# Substitutions in a nanobody modelled against a Tenacibaculum toxin

The target was a toxin from Tenacibaculum, possibly a single domain of it: MSKLNYQLRKEAQFDLEDIFDYSQDNFGLDIAIKYLNELENTFFNLCEYPHIGKDRSEIKFVVYSFVHKEHLILNKITETKIDILRVLHQSRDLPRFIKYL

The starting nanobody, numbered sequentially along its chain, was: QVQLVESGGGLVQAGGTLKLSCAASGSISSALNLAWYRQAPGKQRELVASIFSLGRTNYADSVKGRFTISKDNAENTLYLRMNSLKPEDTAVYYCKAAGRESGRWVPYWGQGTQVTVSS

All structures, and every gain, loss or preservation of binding, were computed rather than measured.

1. Judged against the starting design, the first reference, Phe52→Ile, Leu54→Thr, Arg104→Gln and Pro107→Ser conferred greatly diminished predicted binding. In the reference, Phe52 of CDR2 lay against the toxin's Glu17, Phe20 and Asp21, while Arg104 and Pro107 of CDR3 met its Asn37 and Ile33. The mutant could not be placed reliably, so no single substitution could be blamed.

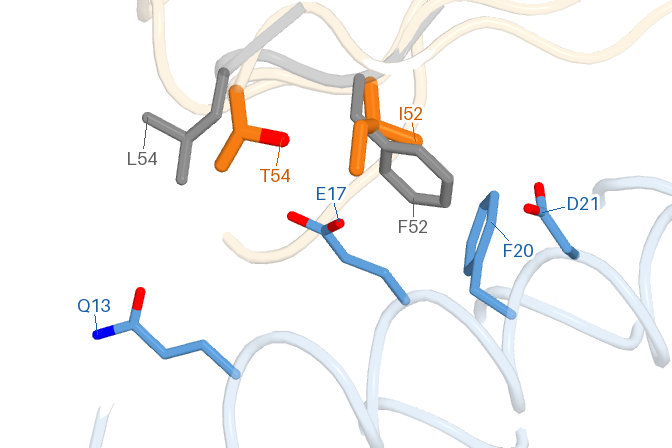
Phe52→Ile and Leu54→Thr on the earlier pose near toxin Gln13, Glu17, Phe20 and Asp21, with old side chains gray, new ones orange and toxin residues blue. Dashes in these pictures mark polar contacts in a single prediction; the text follows the consensus of the predictions, so the two can differ.

2. Applied to the reference, Phe52→His and Ala98→Phe were predicted to disfavor binding. Histidine offered a smaller, more polar ring to the toxin's Phe20, and phenylalanine added bulk where Ala98 of CDR3 had touched toxin Ile33. Either might have disturbed the fit, but the mutant's pose was uncertain.

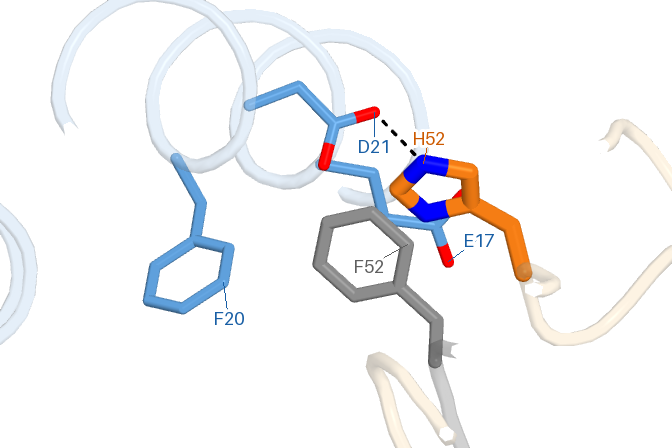
Phe52→His beside toxin Glu17, Phe20 and Asp21.

3. Against the reference, Leu32→Pro, Phe52→Arg, Arg56→Lys and Arg104→Ser likely lost heavily on binding. Leu32 of CDR1 had rested on the toxin's Phe20 and Leu36, and Arg56 of CDR2 had formed salt bridges with its Glu17, Asp18 and Asp21. Proline constrains the backbone, and lysine bridges several carboxylates less readily than arginine. Both were plausible costs, though no dependable complex emerged.

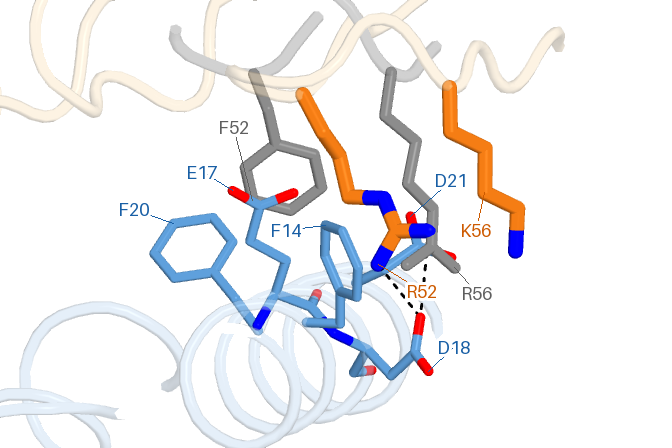
Phe52→Arg and Arg56→Lys near toxin Glu17, Asp18, Phe20 and Asp21.

4. In predicted binding, the mutant carrying Leu32→Phe and Leu34→Met was improved, and it became the reference. Phe32 kept leucine's contacts with toxin Phe20 and Leu36 and also reached Leu16 and Glu17, while the binder's Ala98 gained contact with Phe20. Position 34 made no lasting contact before or after. The broader ring probably covered this largely hydrophobic helical surface better, although an indirect contribution from Met34 could not be excluded.

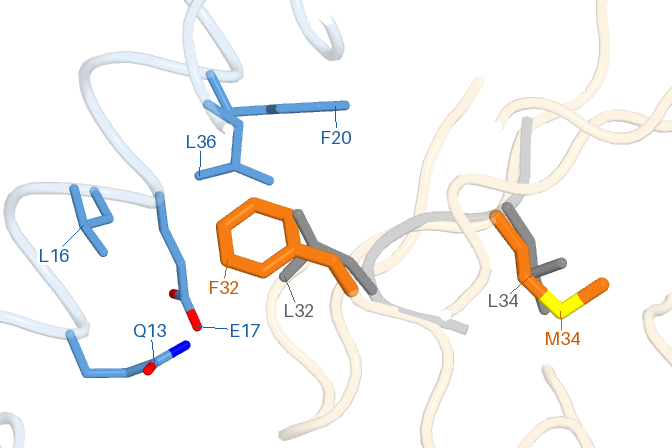
Leu32→Phe and Leu34→Met, shown with toxin Leu16, Glu17, Phe20 and Leu36.

5. Relative to the new reference, Phe32→Ser, Phe52→Tyr, Arg56→Lys and Ala98→Met conferred much weaker predicted binding. Three of these positions had surrounded the toxin's Phe20, and the fourth had engaged its acidic cluster. With both regions altered and no credible pose, the effects were inseparable.

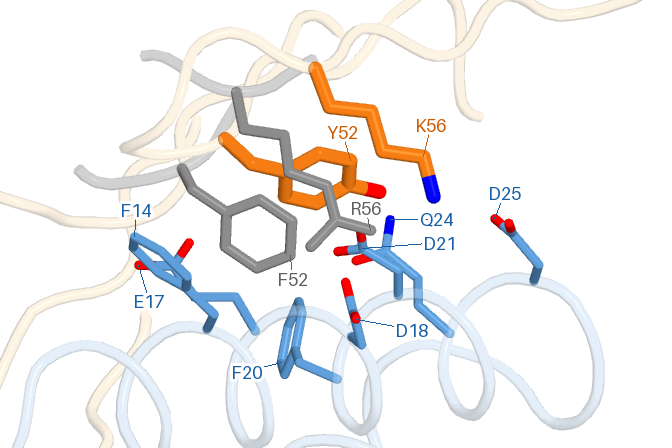
Phe52→Tyr and Arg56→Lys near toxin Glu17, Asp18, Phe20 and Asp21.

6. Phe52→Tyr, Arg56→Gln, Asn58→Leu and Arg100→Tyr strongly disfavored binding in the calculation. The mutant gave up the charges that had paired Arg56 with the toxin's acidic cluster and Arg100 of CDR3 with its Glu40. Leucine also could not reproduce the hydrogen bond from Asn58 to toxin Asp25. Poorer polar complementarity was a reasonable inference, but the binding mode remained unresolved.

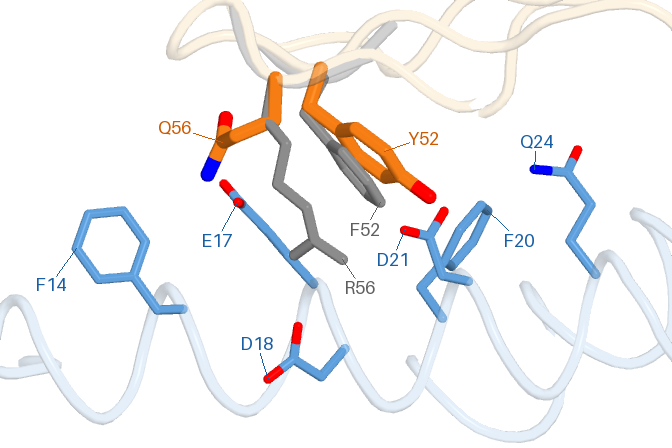
Phe52→Tyr and Arg56→Gln on the earlier pose, near toxin Glu17, Asp18, Phe20 and Asp21.

7. Against the reference, Asn33→Ser, Arg56→Thr, Arg104→Gln and Trp105→Leu likely lost by a wide margin. Trp105 of CDR3 had lain on toxin Leu36 and Asn37, with a backbone hydrogen bond to the latter. Leucine offered less surface there, and threonine could not replace the salt bridges of Arg56. Without a trustworthy pose, these explanations stayed tentative.

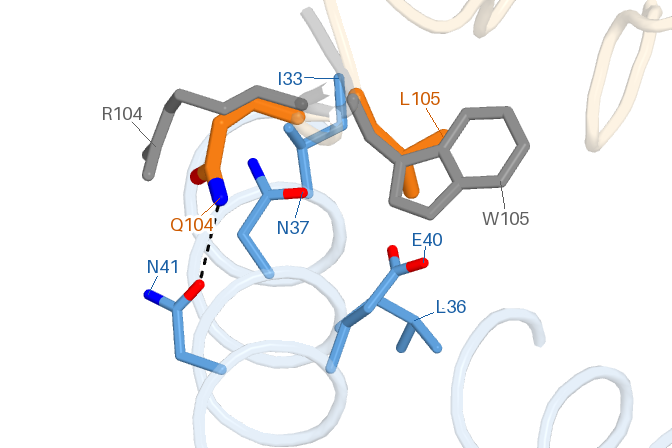
Trp105→Leu and Arg104→Gln near toxin Ile33, Leu36, Asn37 and Glu40.

8. The Phe52→Lys, Arg100→His mutant was severely impaired in predicted binding. It surrendered the ring beside toxin Phe20 and exchanged the salt-bridge partner of toxin Glu40 for a shorter, mostly neutral residue. Lysine might have suited the nearby acids, but the model found no convincing arrangement for this mutant.

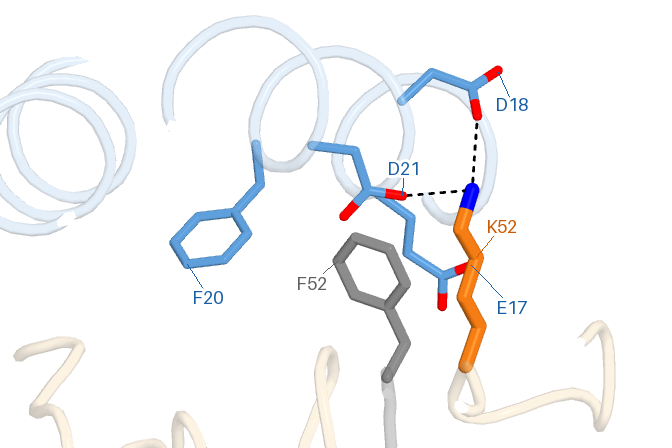
Phe52→Lys beside toxin Glu17, Asp18, Phe20 and Asp21.

9. Judged against the reference, Ala97→Gly, Gly103→Phe, Arg104→Ser and Val106→Thr conferred sharply diminished predicted binding. These CDR3 residues had only grazed the toxin, and their replacements did no more. Elsewhere, binder Asn33 lost its hydrogen bond to toxin Gln24, and framework Tyr37 lost contacts with toxin Gln24 and Leu29. Moving a glycine may have reshaped the loop, since the direct contacts explained little.

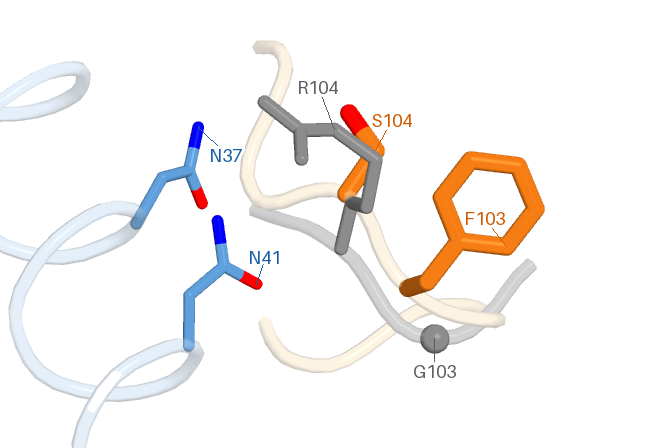
Gly103→Phe and Arg104→Ser near toxin Asn37 and Asn41.

10. Applied to the reference, Asn58→His and Pro107→Glu were expected to disfavor binding strongly. His58 only brushed toxin Asp21 and Asp25, forfeiting the hydrogen bond to Asp25. Glu107 touched toxin Leu29 instead of Ile33 and brought its negative charge close to Asp30. Repulsion and the missing bond may both have contributed.

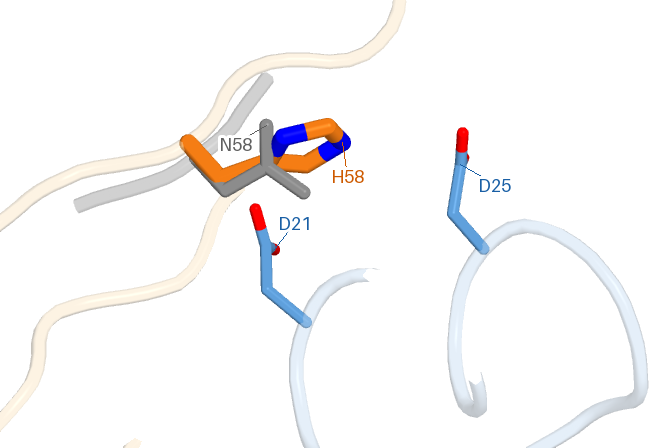
Asn58→His beside toxin Asp21 and Asp25.

11. Against the reference, Phe32→Gly and Asn33→Ser likely lost substantially on binding. Both CDR1 residues had touched toxin Phe20, and Asn33 had hydrogen-bonded to toxin Gln24. Shrinking them together presumably removed packing and loosened the loop, although the mutant could not be positioned with confidence.

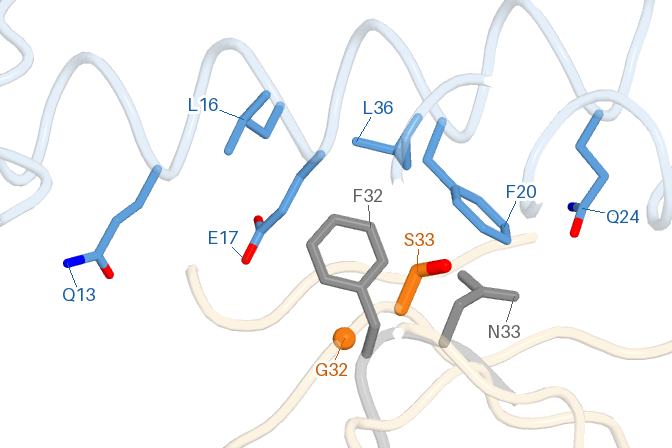
Phe32→Gly and Asn33→Ser near toxin Leu16, Phe20, Gln24 and Leu36.

12. In predicted binding, the Asn33→Gln, Glu101→Asp mutant was essentially unchanged, and the reference was retained. Gln33 still touched toxin Phe20 but made no hydrogen bond to Gln24, and position 101 remained out of steady contact. Binder Tyr37 also lost contacts with toxin Gln24 and Leu29. These interactions thus appeared dispensable, making them a poor explanation for mutant 9.

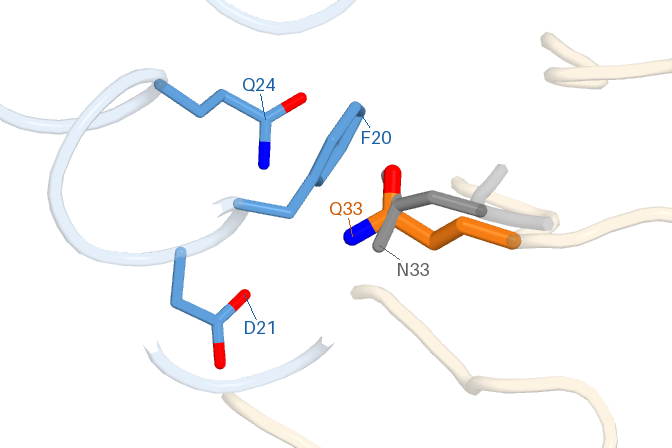
Asn33→Gln beside toxin Phe20, Asp21 and Gln24.

13. Phe32→Ser, Arg104→Tyr, Val106→Arg and Pro107→Ala conferred no appreciable change in predicted binding and were not carried forward. Ser32 gave up the ring's packing, but the nanobody shifted. Its Tyr104 lay against toxin Asn37, Ala107 against Leu29, Trp105 against Leu16 and Arg100 against Leu8, while its Lys96 hydrogen-bonded to toxin Gln24. These CDR3 contacts may have compensated, so Phe32 was not required in every pose.

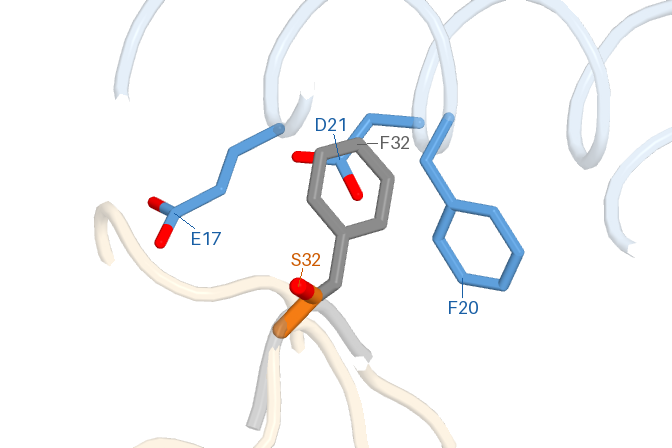
Phe32→Ser, with the old binder laid onto the new pose, near toxin Glu17, Phe20 and Asp21.

14. Applied to the reference, Phe32→Ser, Ser50→Arg, Arg100→Tyr and Arg104→Glu markedly disfavored modelled binding. Besides losing the ring at 32, this mutant put a long side chain where Ser50 had skimmed toxin Asp21 and Gln24. It also made CDR3 less positive near toxin Glu40. No reliable pose appeared, and so no sign of the compensation proposed for mutant 13.

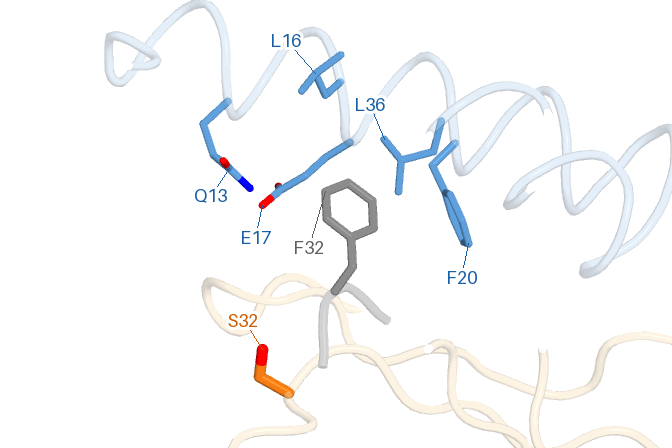
Phe32→Ser on the earlier pose, near toxin Leu16, Glu17, Phe20 and Leu36.

15. Against the reference, Phe52→Arg and Ala97→Ile likely lost badly on binding. Arg52 left toxin Phe20 but formed salt bridges with Asp18 and Asp21, and binder Ser53 gained a hydrogen bond to toxin Glu17. Ile97 made no steady contact, where alanine had grazed toxin Leu29 and Ile33. The contacts did not account for so large a decline, and added salt bridges evidently guaranteed nothing.

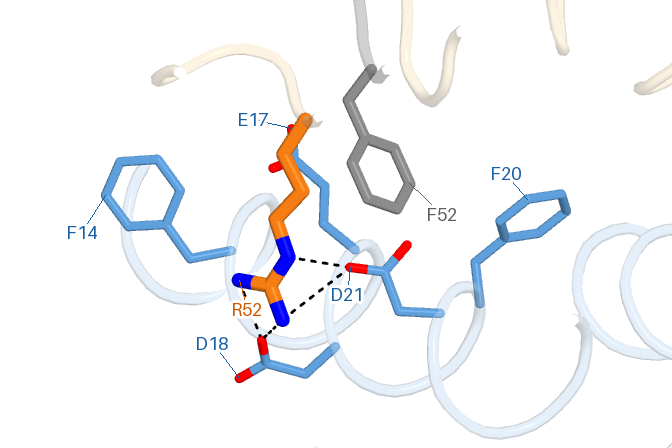
Phe52→Arg among toxin Glu17, Asp18, Phe20 and Asp21.

16. The Phe32→Leu, Ser102→Gly mutant was impaired in predicted binding. Leu32 held only toxin Phe20, relinquishing Leu16, Glu17 and Leu36, while position 102 had no stable contact either way. Because Met34 was still present, the result supported the ring as the source of the gain in mutant 4, though Gly102 might also have mattered.

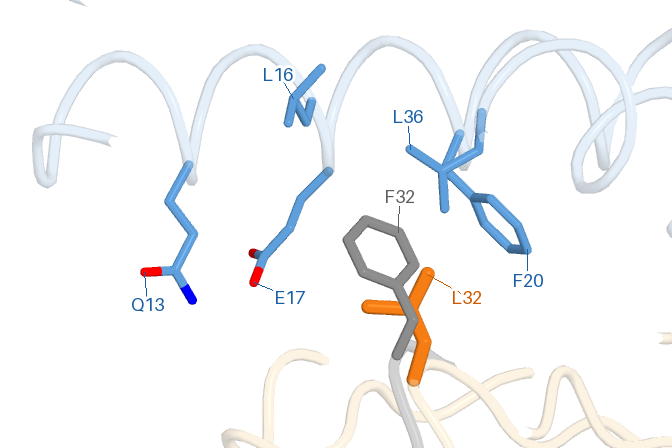
Phe32→Leu near toxin Leu16, Glu17, Phe20 and Leu36.

17. Judged against the reference, Phe52→Tyr, Arg56→Phe, Arg104→Phe and Pro107→His conferred far poorer predicted binding. Phenylalanine at 56 could offer no charge to toxin Glu17, Asp18 and Asp21, and histidine brought a polar ring where proline had met toxin Ile33. Either mismatch could have contributed, but the complex was too uncertain to tell.

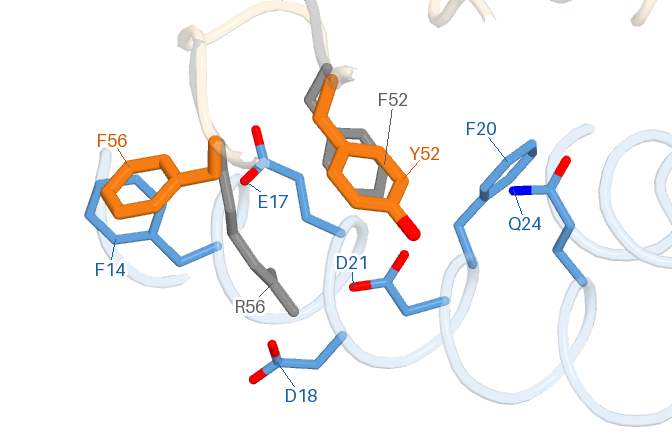
Phe52→Tyr and Arg56→Phe on the earlier pose, near toxin Glu17, Asp18, Phe20 and Asp21.

18. Phe52→Leu and Arg100→Phe were predicted to disfavor binding severely. Leucine had neither the ring that had met toxin Phe20 nor a charge for Asp21, and phenylalanine could not pair with toxin Glu40. Hydrophobic side chains seemed ill suited to these acidic surroundings, although no firm pose was available to check this.

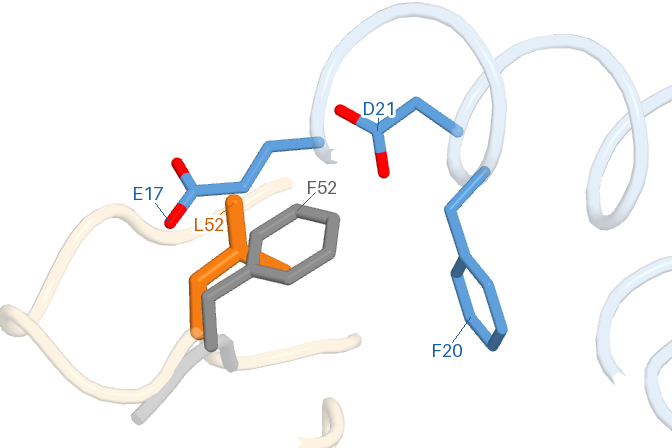
Phe52→Leu on the earlier pose, beside toxin Glu17, Phe20 and Asp21.

19. Against the reference, Phe52→Lys, Ala98→Ile, Gly99→Leu and Arg100→His likely won on binding, and all four were kept. Lys52 left toxin Phe20 and formed a salt bridge with Asp21, while His100 hydrogen-bonded to toxin Glu40 in place of the former salt bridge. Ile98 presented a larger hydrophobic side chain to toxin Phe20 and Ile33, and Leu99 made no steady contact. CDR2 gained contacts with toxin Gln13 and Phe14, whereas binder Asn33 lost its hold on Phe20 and Gln24. Since Lys52 and His100 alone had fared poorly in mutant 8, the difference lay in Ile98, Leu99 or both. Isoleucine may have made up the lost packing, and leucine may have stiffened the loop.

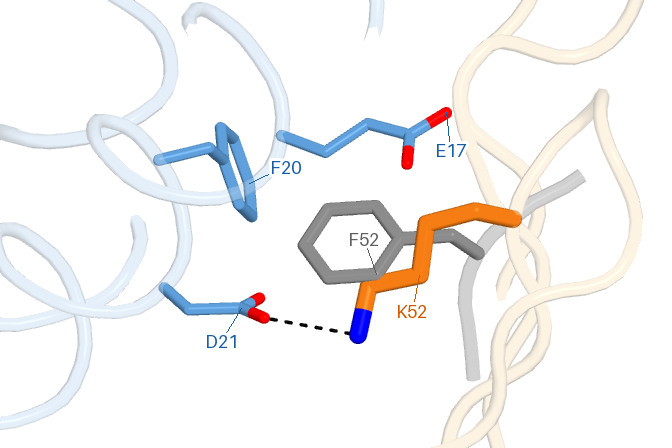
Phe52→Lys beside toxin Glu17, Phe20 and Asp21.

Mutant 19 was the best design overall, with far better predicted binding than the start and a moderately confident modelled interface. It carried Leu32→Phe, Leu34→Met, Phe52→Lys, Ala98→Ile, Gly99→Leu and Arg100→His: QVQLVESGGGLVQAGGTLKLSCAASGSISSAFNMAWYRQAPGKQRELVASIKSLGRTNYADSVKGRFTISKDNAENTLYLRMNSLKPEDTAVYYCKAILHESGRWVPYWGQGTQVTVSS

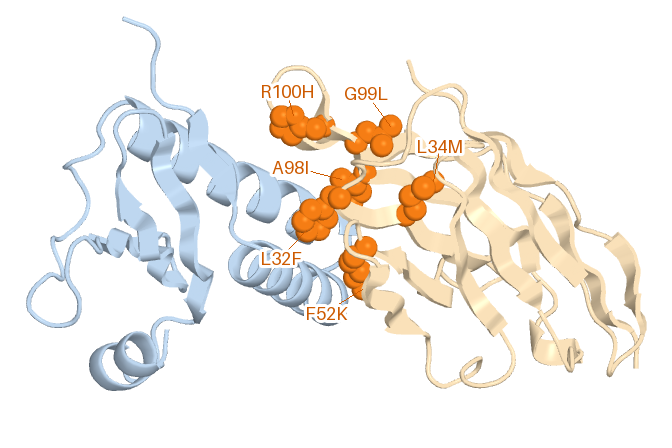
The final complex, with the toxin pale blue, the nanobody pale orange and side chains that differ from the start as orange spheres.

The predictions favored a binder that covered the toxin's hydrophobic helical surface and matched the acids beside it. Toxin Leu16, Phe20, Leu29, Ile33 and Leu36 were met by an aromatic ring at binder position 32, a branched aliphatic residue at 98, Trp105 and Pro107, with Lys96 and framework Trp109 against Leu29. Toxin Glu17, Asp18 and Asp21 were matched by positive side chains: Arg56 and, only in the company of Ile98 and Leu99, Lys52. Hydrogen bonds ran from binder His100 to toxin Glu40, Ser53 to Gln13 and Tyr37 to Gln24.

The predictions argued against replacing Arg56, shrinking residue 32 without compensating contacts, placing an acid at 107 near toxin Asp30, or putting phenylalanine or tyrosine at 100. Each of these was tried only alongside other substitutions, and the contrast between mutants 8 and 19 showed how strongly a residue's predicted value could depend on its neighbors.